Side-chain replacements in an antibody Fv against a Paenibacillus amidase

The target, an N-acetylmuramoyl-L-alanine amidase sequence from Paenibacillus: MVYYGIIIHHSACPAINGKGYDLFIARNGVIIPSSVQTDPLYIHICLEGDYTEPRSIRTPEEKEQWFVLNKLVLRLSETYGFGPKDLFPHSVSCPGAAFPWSQLVISPEDRYH

The starting Fv: VH: QVQLVQSGAEVKKPGASVKVSCKGSGYDIAKDDMHWVRQAPGQRLEWIGEILPDVGLKKYNQKFKGRVTLTVDISASTAYMELSSLRSEDTAVYYCARDVLENGLRPMAIWGQGTLVTVSS VL: DVVMTQSPLSLPVTPGEPASISCRSSQSLVDKRGKTRLNWYLQKPGQSPQLLIYGASNRDSGVPDRFSGSGSGTDFTLKISRVEAEDVGVYYCMQDLASPVTFGQGTKVEIK

In silico complex, binder last:
Amino acid sequence: MVYYGIIIHHSACPAINGKGYDLFIARNGVIIPSSVQTDPLYIHICLEGDYTEPRSIRTPEEKEQWFVLNKLVLRLSETYGFGPKDLFPHSVSCPGAAFPWSQLVISPEDRYH
Amino acid sequence: QVQLVQSGAEVKKPGASVKVSCKGSGYDIAKDDMHWVRQAPGQRLEWIGEILPDVGLKKYNQKFKGRVTLTVDISASTAYMELSSLRSEDTAVYYCARDVLENGLRPMAIWGQGTLVTVSS
Amino acid sequence: DVVMTQSPLSLPVTPGEPASISCRSSQSLVDKRGKTRLNWYLQKPGQSPQLLIYGASNRDSGVPDRFSGSGSGTDFTLKISRVEAEDVGVYYCMQDLASPVTFGQGTKVEIK
């Protein structure tokens, strides 16, 4: 199956109660797969949380959640051939302006040439 | 050496459910997408869905409208496809098939032997 | 859904002769990375399908070099340069660009 990339949400988005995501990452880092079909071209990942406002310090639980997100993004990127340009927000307000895009590690096959 | 071995033939009545198993050997089932495909008598192959076992990422053919559930028991190296609310038109041979990522993506490169599911009243 | 259309649907052949199977898709099968997502399978009588060609033109491991795939965009061809008796069965094209994955109707190759 070809996927064109990953769309990231936060759980503060109203769409979480519908066809909003394929994978949910709880605050404690547990990955919960969705039982409903989303869009056929993108993998939708929702983080439990609200990234509307900046945070300077993460709790130990939030640090685990972030580590899990990075591992998941890397794992999917290796399988489906995603690069840094293949990660997208769900919308202007989801995952929100404070989402730390620069802290994601995207490692497609030619990243370190 | 790499094999997918499926459960035996099933006969079901309309309205029942069926759960077909697919046991992998000779590779790590956790890492590769597993597909399910069926073939009704005299018909083309029809994709049911796929699961990426270690992540739990699933995609389904919308034709089945939530009647299908794909799962994997990684510790048993076994994938499962459950189809509910069976109808006579669900009579088919059901296959599992895995992608191979070694030396590039080869889609559905390894197939199980098939499981005949017959739905009759 | 992406519609896959094969022709011919039945192809009687004499051993040693070439064979050619056409597959057309209802949309381009080139992904945004430039890879073509068209594959060919053979289902021999009483057997599961087996992968022959992936990415339009790449032979899978162990597939004889008498099999070749070509084409781009929406028009694809599988060729068998010299048909052997073991090549009988139903040939399917398949696309894995878009969900759902879809197969052609099949081309039954049989000995005259």

The site includes the target's N-terminus (Met1 to Tyr4), Asp22, the stretch from Gln37 to Ile43, and a helix carrying Leu72, Arg75, Leu76, Thr79 and Tyr80. Binder residues are marked HC (heavy chain) or LC (light chain) and numbered sequentially along each chain; unmarked residues are the target's. All structures and binding effects here are computed, not measured.

The first variant, HC Leu57Val, is predicted to rank far below the starting sequence. In CDR-H2, the leucine rests against Tyr3, Asp22, Ile43 and Tyr80, linking several parts of the site. A shorter, beta-branched valine probably cannot span them, although the variant yields no reliable structure to check.

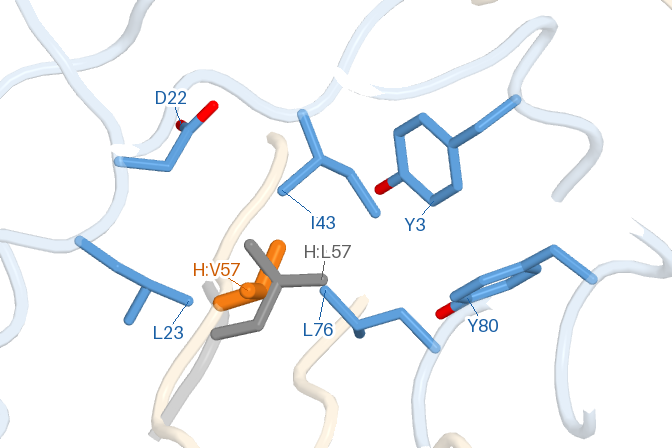
HC Leu57Val near Tyr3, Asp22, Ile43 and Tyr80, with the old side chain gray, the new one orange and target residues blue. Dashes in these pictures mark polar contacts in a single prediction; a bond that most other predictions lack is treated as absent in the text.

With LC Arg33Asn in place, the binder roughly matches the parent sequence (the best so far) in predicted binding. The CDR-L1 arginine lies against Gly81 and hydrogen-bonds to its backbone, whereas asparagine hardly reaches it. That contact seems dispensable, though new packing of HC Leu101 against Thr79 may compensate. Ties like this are not carried forward.

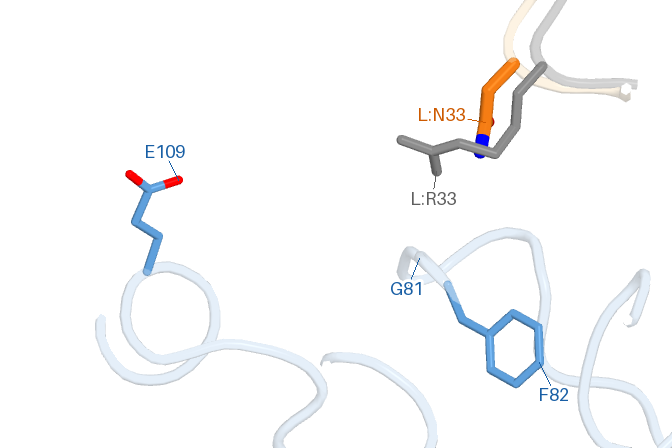
LC Arg33Asn near Gly81, Phe82 and Glu109.

HC Lys59His gives a far worse predicted binder. This CDR-H2 lysine lies along Tyr3, forms a salt bridge with Asp22, and hydrogen-bonds to Thr38 and the Asp39 backbone. No dependable pose emerges with histidine, which plausibly lacks the reach and steady positive charge for that job.

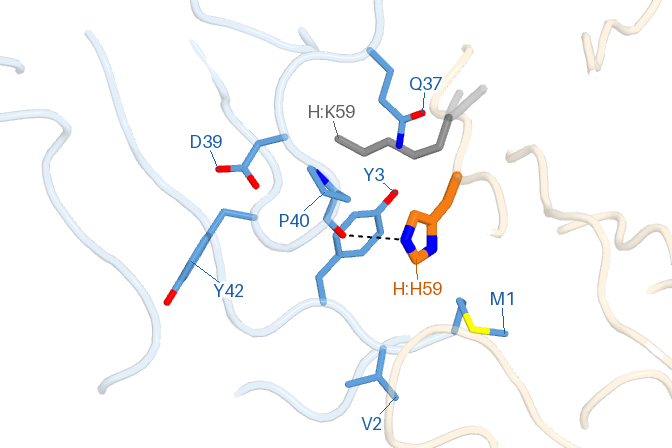
HC Lys59His near Tyr3, Gln37, Asp39 and Tyr42.

Given LC Ser99Gly, the variant is expected to bind about as well as the parent sequence. The CDR-L3 serine sits against Met1, while glycine only grazes Met1 and Pro40, and HC Glu50 gains a hydrogen bond to Tyr3. The serine side chain apparently contributes little.

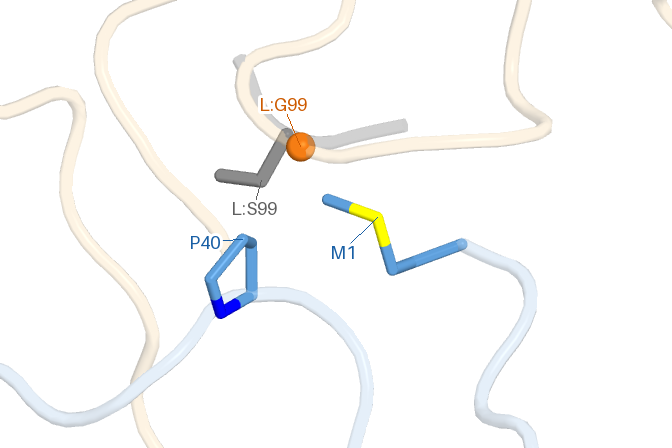
LC Ser99Gly near Met1 and Pro40.

Modelling places HC Glu50Trp below the parent sequence. Tryptophan keeps this CDR-H2 position's contact with Met1 and adds Tyr80. However, HC Leu57 loses Tyr80, HC Leu52 loses Arg75, and the backbone hydrogen bond between LC Asp96 and Val2 disappears. The bulky ring seems to gain its contact at its neighbours' expense.

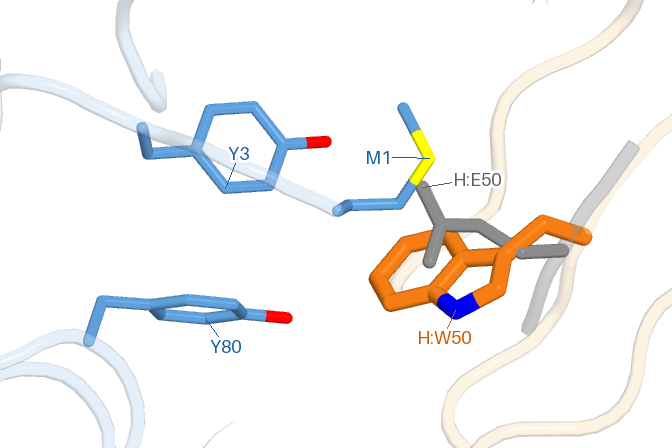
HC Glu50Trp near Met1, Tyr3 and Tyr80.

With HC Leu52Asp, the binder is predicted to underperform the parent sequence badly. The CDR-H2 leucine nestles against Arg75 and Tyr80. An acid near arginine may look attractive, but the variant cannot be placed with confidence. The likely problem is trading nonpolar packing for a charge that is costly to strip of water.

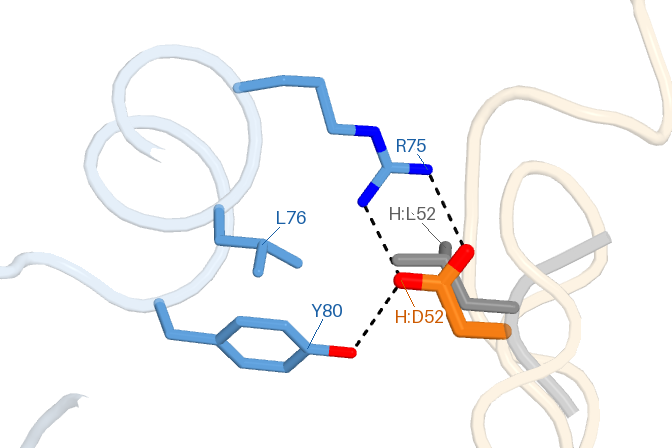
HC Leu52Asp near Arg75, Leu76 and Tyr80.

HC Leu52Tyr, HC Leu57Tyr and LC Val101Phe together make a far worse predicted binder. Both leucines already touch Tyr80, while the CDR-L3 valine just brushes Met1. Three aromatic rings may overcrowd the interface, but there is no trustworthy pose, and no single replacement can be blamed.

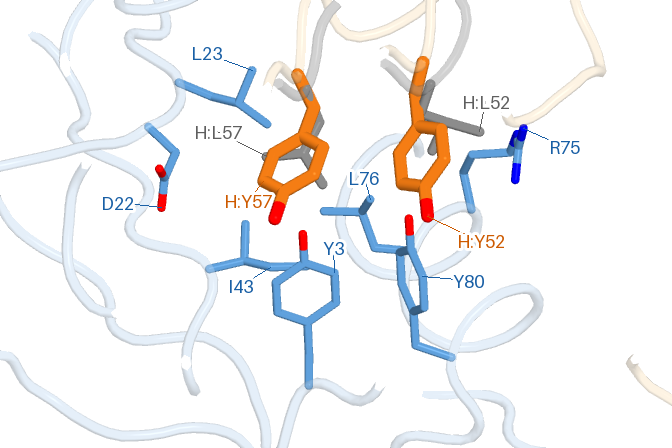
HC Leu52Tyr and HC Leu57Tyr, with the designs superimposed, near Tyr3, Ile43, Arg75 and Tyr80.

Given HC Asp54Tyr, LC Lys32Trp and LC Leu97Tyr, the variant is expected to fall far short of the parent sequence. Originally, HC Asp54 pairs with Arg75, LC Lys32 pairs with Asp86 and contacts Tyr4, and LC Leu97 covers Val2. The new arrangement is uncertain, but neutral aromatics cannot reproduce either salt bridge, which may explain part of the loss.

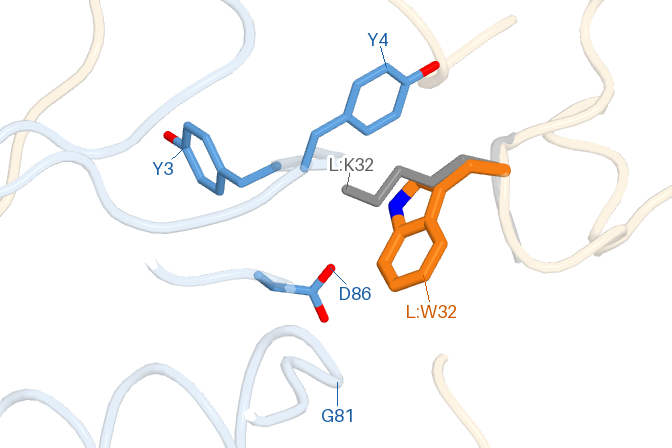
LC Lys32Trp, with the designs superimposed, near Tyr3, Tyr4, Gly81 and Asp86.

The calculations put HC Lys31Asp above the parent sequence. Either residue at this CDR-H1 position hydrogen-bonds to Arg75 through its backbone, but lysine also brings a positive charge close to the arginine. Relieving that repulsion probably explains the gain, which comes even as HC Lys59 shifts from Asp22 toward Met1 and Pro40. This variant becomes the parent sequence.

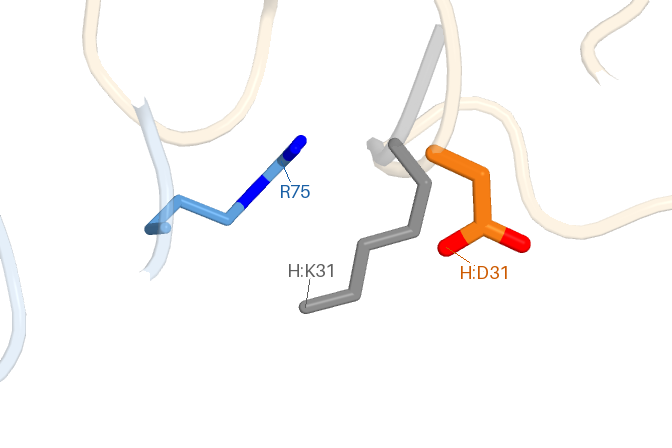
HC Lys31Asp beside Arg75.

With HC Asp33Pro, LC Arg37Asn and LC Val101Gly in place, the binder is predicted to outperform the parent sequence. In CDR-H1, the aspartate's hydrogen bond to Tyr80 gives way to proline packing against Thr79. LC Asn37 largely gives up the arginine's contact with Val2, and LC Gly101, like the valine, only skims Met1. Elsewhere, HC Lys59 regains Asp22 and Thr38, and HC Glu50 hydrogen-bonds to Tyr3. The interface may settle more comfortably, but the credit cannot be divided. All three replacements are carried forward.

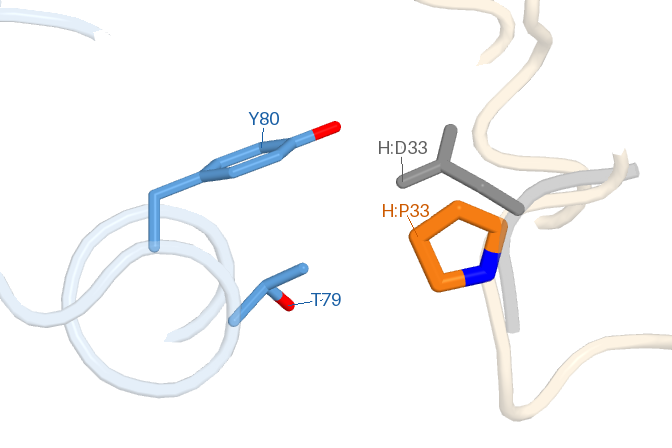
HC Asp33Pro near Thr79 and Tyr80.

HC Asp54Arg, HC Leu57Ile and LC Met94Val give a much worse predicted binder, with no reliable pose. The first turns Arg75's salt-bridge partner into a like charge, and the second reshapes the side chain touching Asp22, Ile43 and Tyr80. Either could hurt, and the CDR-L3 replacement cannot be excluded, although the methionine scarcely meets the target's Met1.

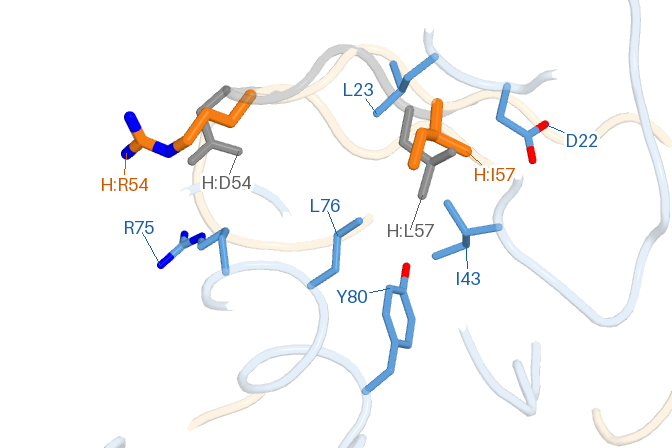
HC Asp54Arg and HC Leu57Ile near Asp22, Ile43, Arg75 and Tyr80.

Given HC Leu52Glu, expected binding falls far short of the parent sequence. The leucine now rests on Thr79; glutamate instead touches Tyr80 and forms a salt bridge with Arg75. Meanwhile, HC Lys59 loses Asp22 and Thr38, and HC Glu50 loses its hydrogen bond to Tyr3. Together with the aspartate result, this suggests that an acid here costs more than a salt bridge repays.

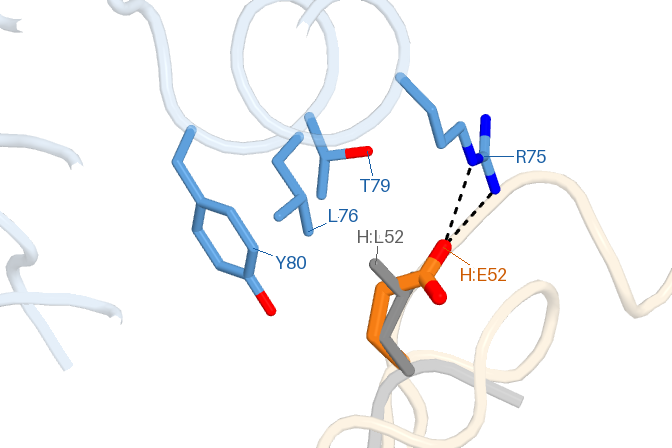
HC Leu52Glu near Arg75, Leu76, Thr79 and Tyr80.

Modelling puts LC Gly101Arg about level with the parent sequence. Where glycine hardly touches the target, arginine reaches Val2, and HC Arg106 picks up Thr79. However, HC Trp47 leaves Met1, and hydrogen bonds to the Val2 and Gly81 backbones are lost. Gains and losses appear to cancel, and glycine stays.

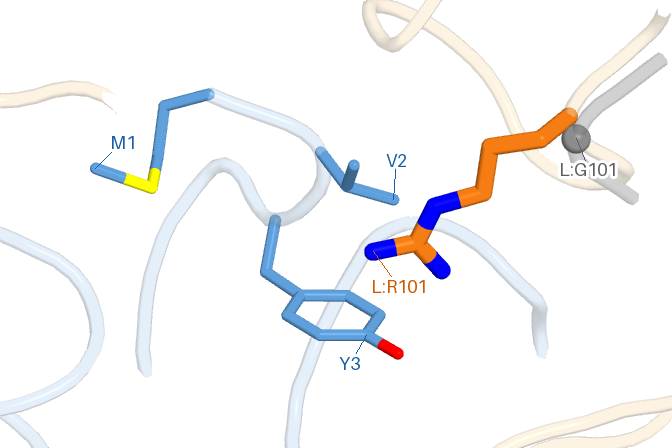
LC Gly101Arg near Met1, Val2 and Tyr3.

With HC Glu102Leu, the binder is computed to outperform the parent sequence. Neither residue at this CDR-H3 position touches the target consistently, so direct contacts do not explain the result. The effect may run through the loop, since HC Arg106 now lies against Thr79 and hydrogen-bonds to its backbone, while LC Arg33 loses its bond to Gly81. The replacement is kept.

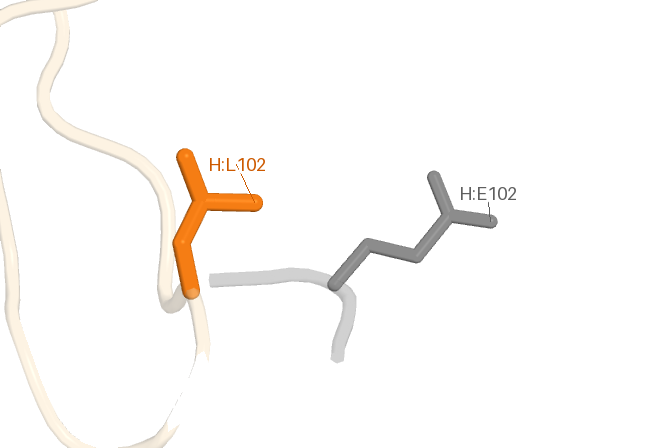
HC Glu102Leu, with the designs superimposed and no target residue close enough to draw.

HC Asp54Gln, HC Arg106Leu and LC Ser99Trp make a far worse predicted binder. Glutamine reduces the Arg75 salt bridge to a hydrogen bond, and leucine gives up the Thr79 contacts. Where serine touches Pro40, tryptophan also covers Met1 and Tyr3 and bonds to the Pro40 backbone, but HC Leu57 loses Tyr80 and LC Leu97 loses its backbone bond to Val2. The added packing apparently cannot offset the losses, though the replacements' separate effects are unknown.

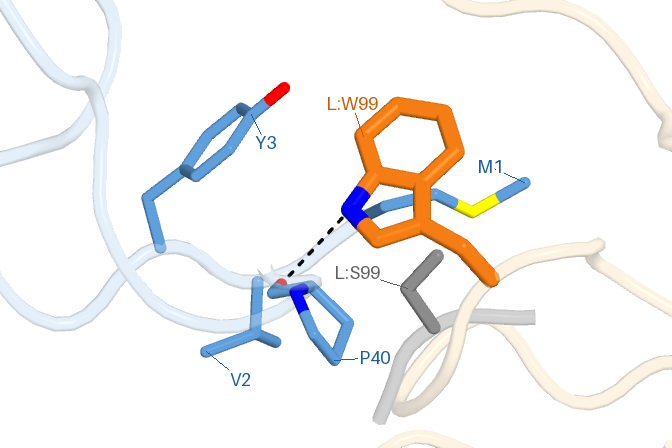
LC Ser99Trp near Met1, Val2, Tyr3 and Pro40.

Given HC Val55Ile, the variant is expected to roughly equal the parent sequence. The CDR-H2 valine touches Leu72, and isoleucine extends to Leu23 and Arg75 as well. Either branched nonpolar side chain seems sufficient for this patch, and valine stays.

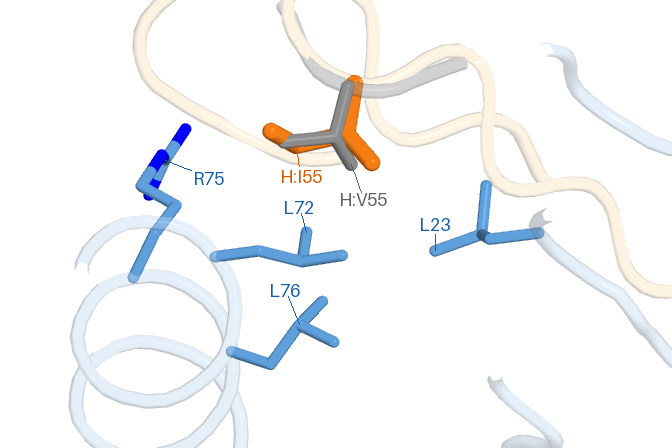
HC Val55Ile near Leu23, Leu72, Arg75 and Leu76.

The best design overall carries HC Lys31Asp, HC Asp33Pro, HC Glu102Leu, LC Arg37Asn and LC Val101Gly. It has a confidently modelled interface and is predicted to bind far better than the start.

Its sequence: VH: QVQLVQSGAEVKKPGASVKVSCKGSGYDIADDPMHWVRQAPGQRLEWIGEILPDVGLKKYNQKFKGRVTLTVDISASTAYMELSSLRSEDTAVYYCARDVLLNGLRPMAIWGQGTLVTVSS VL: DVVMTQSPLSLPVTPGEPASISCRSSQSLVDKRGKTNLNWYLQKPGQSPQLLIYGASNRDSGVPDRFSGSGSGTDFTLKISRVEAEDVGVYYCMQDLASPGTFGQGTKVEIK

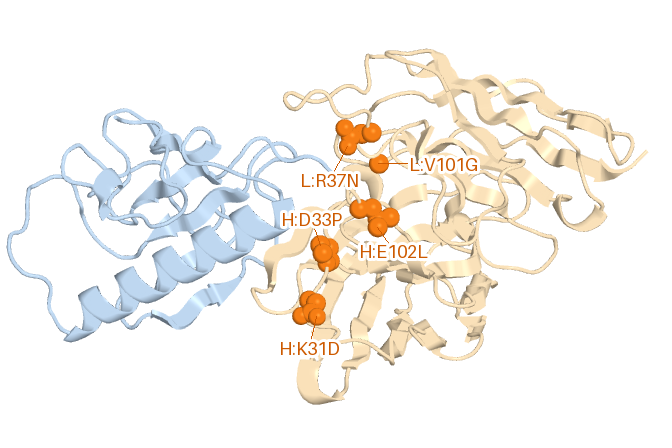
The final complex, with the target pale blue, the binder pale orange and side chains that differ from the start as orange spheres.

For this target, the predictions favor an interface built on CDR-H2: HC Leu57 against Ile43 and Tyr80, HC Leu52 against the helix, and the long, positive HC Lys59 near Asp22 and Tyr3. Around Arg75 they favor aspartate at HC 31 and probably HC 54, although the latter is only changed alongside other positions. They also favor leucine over glutamate at HC 102, and HC Pro33, LC Asn37 and LC Gly101 as a set. The light chain holds the target's N-terminus through backbone hydrogen bonds and pairs LC Lys32 with Asp86, while LC 33, LC 99, LC 101 and HC 55 allow some variation.

The predictions argue against acids at HC 52, valine at HC 57, histidine at HC 59, positive charge beside Arg75, and large aromatics in already packed places such as HC 50. An extra contact is worth little if it displaces those around it.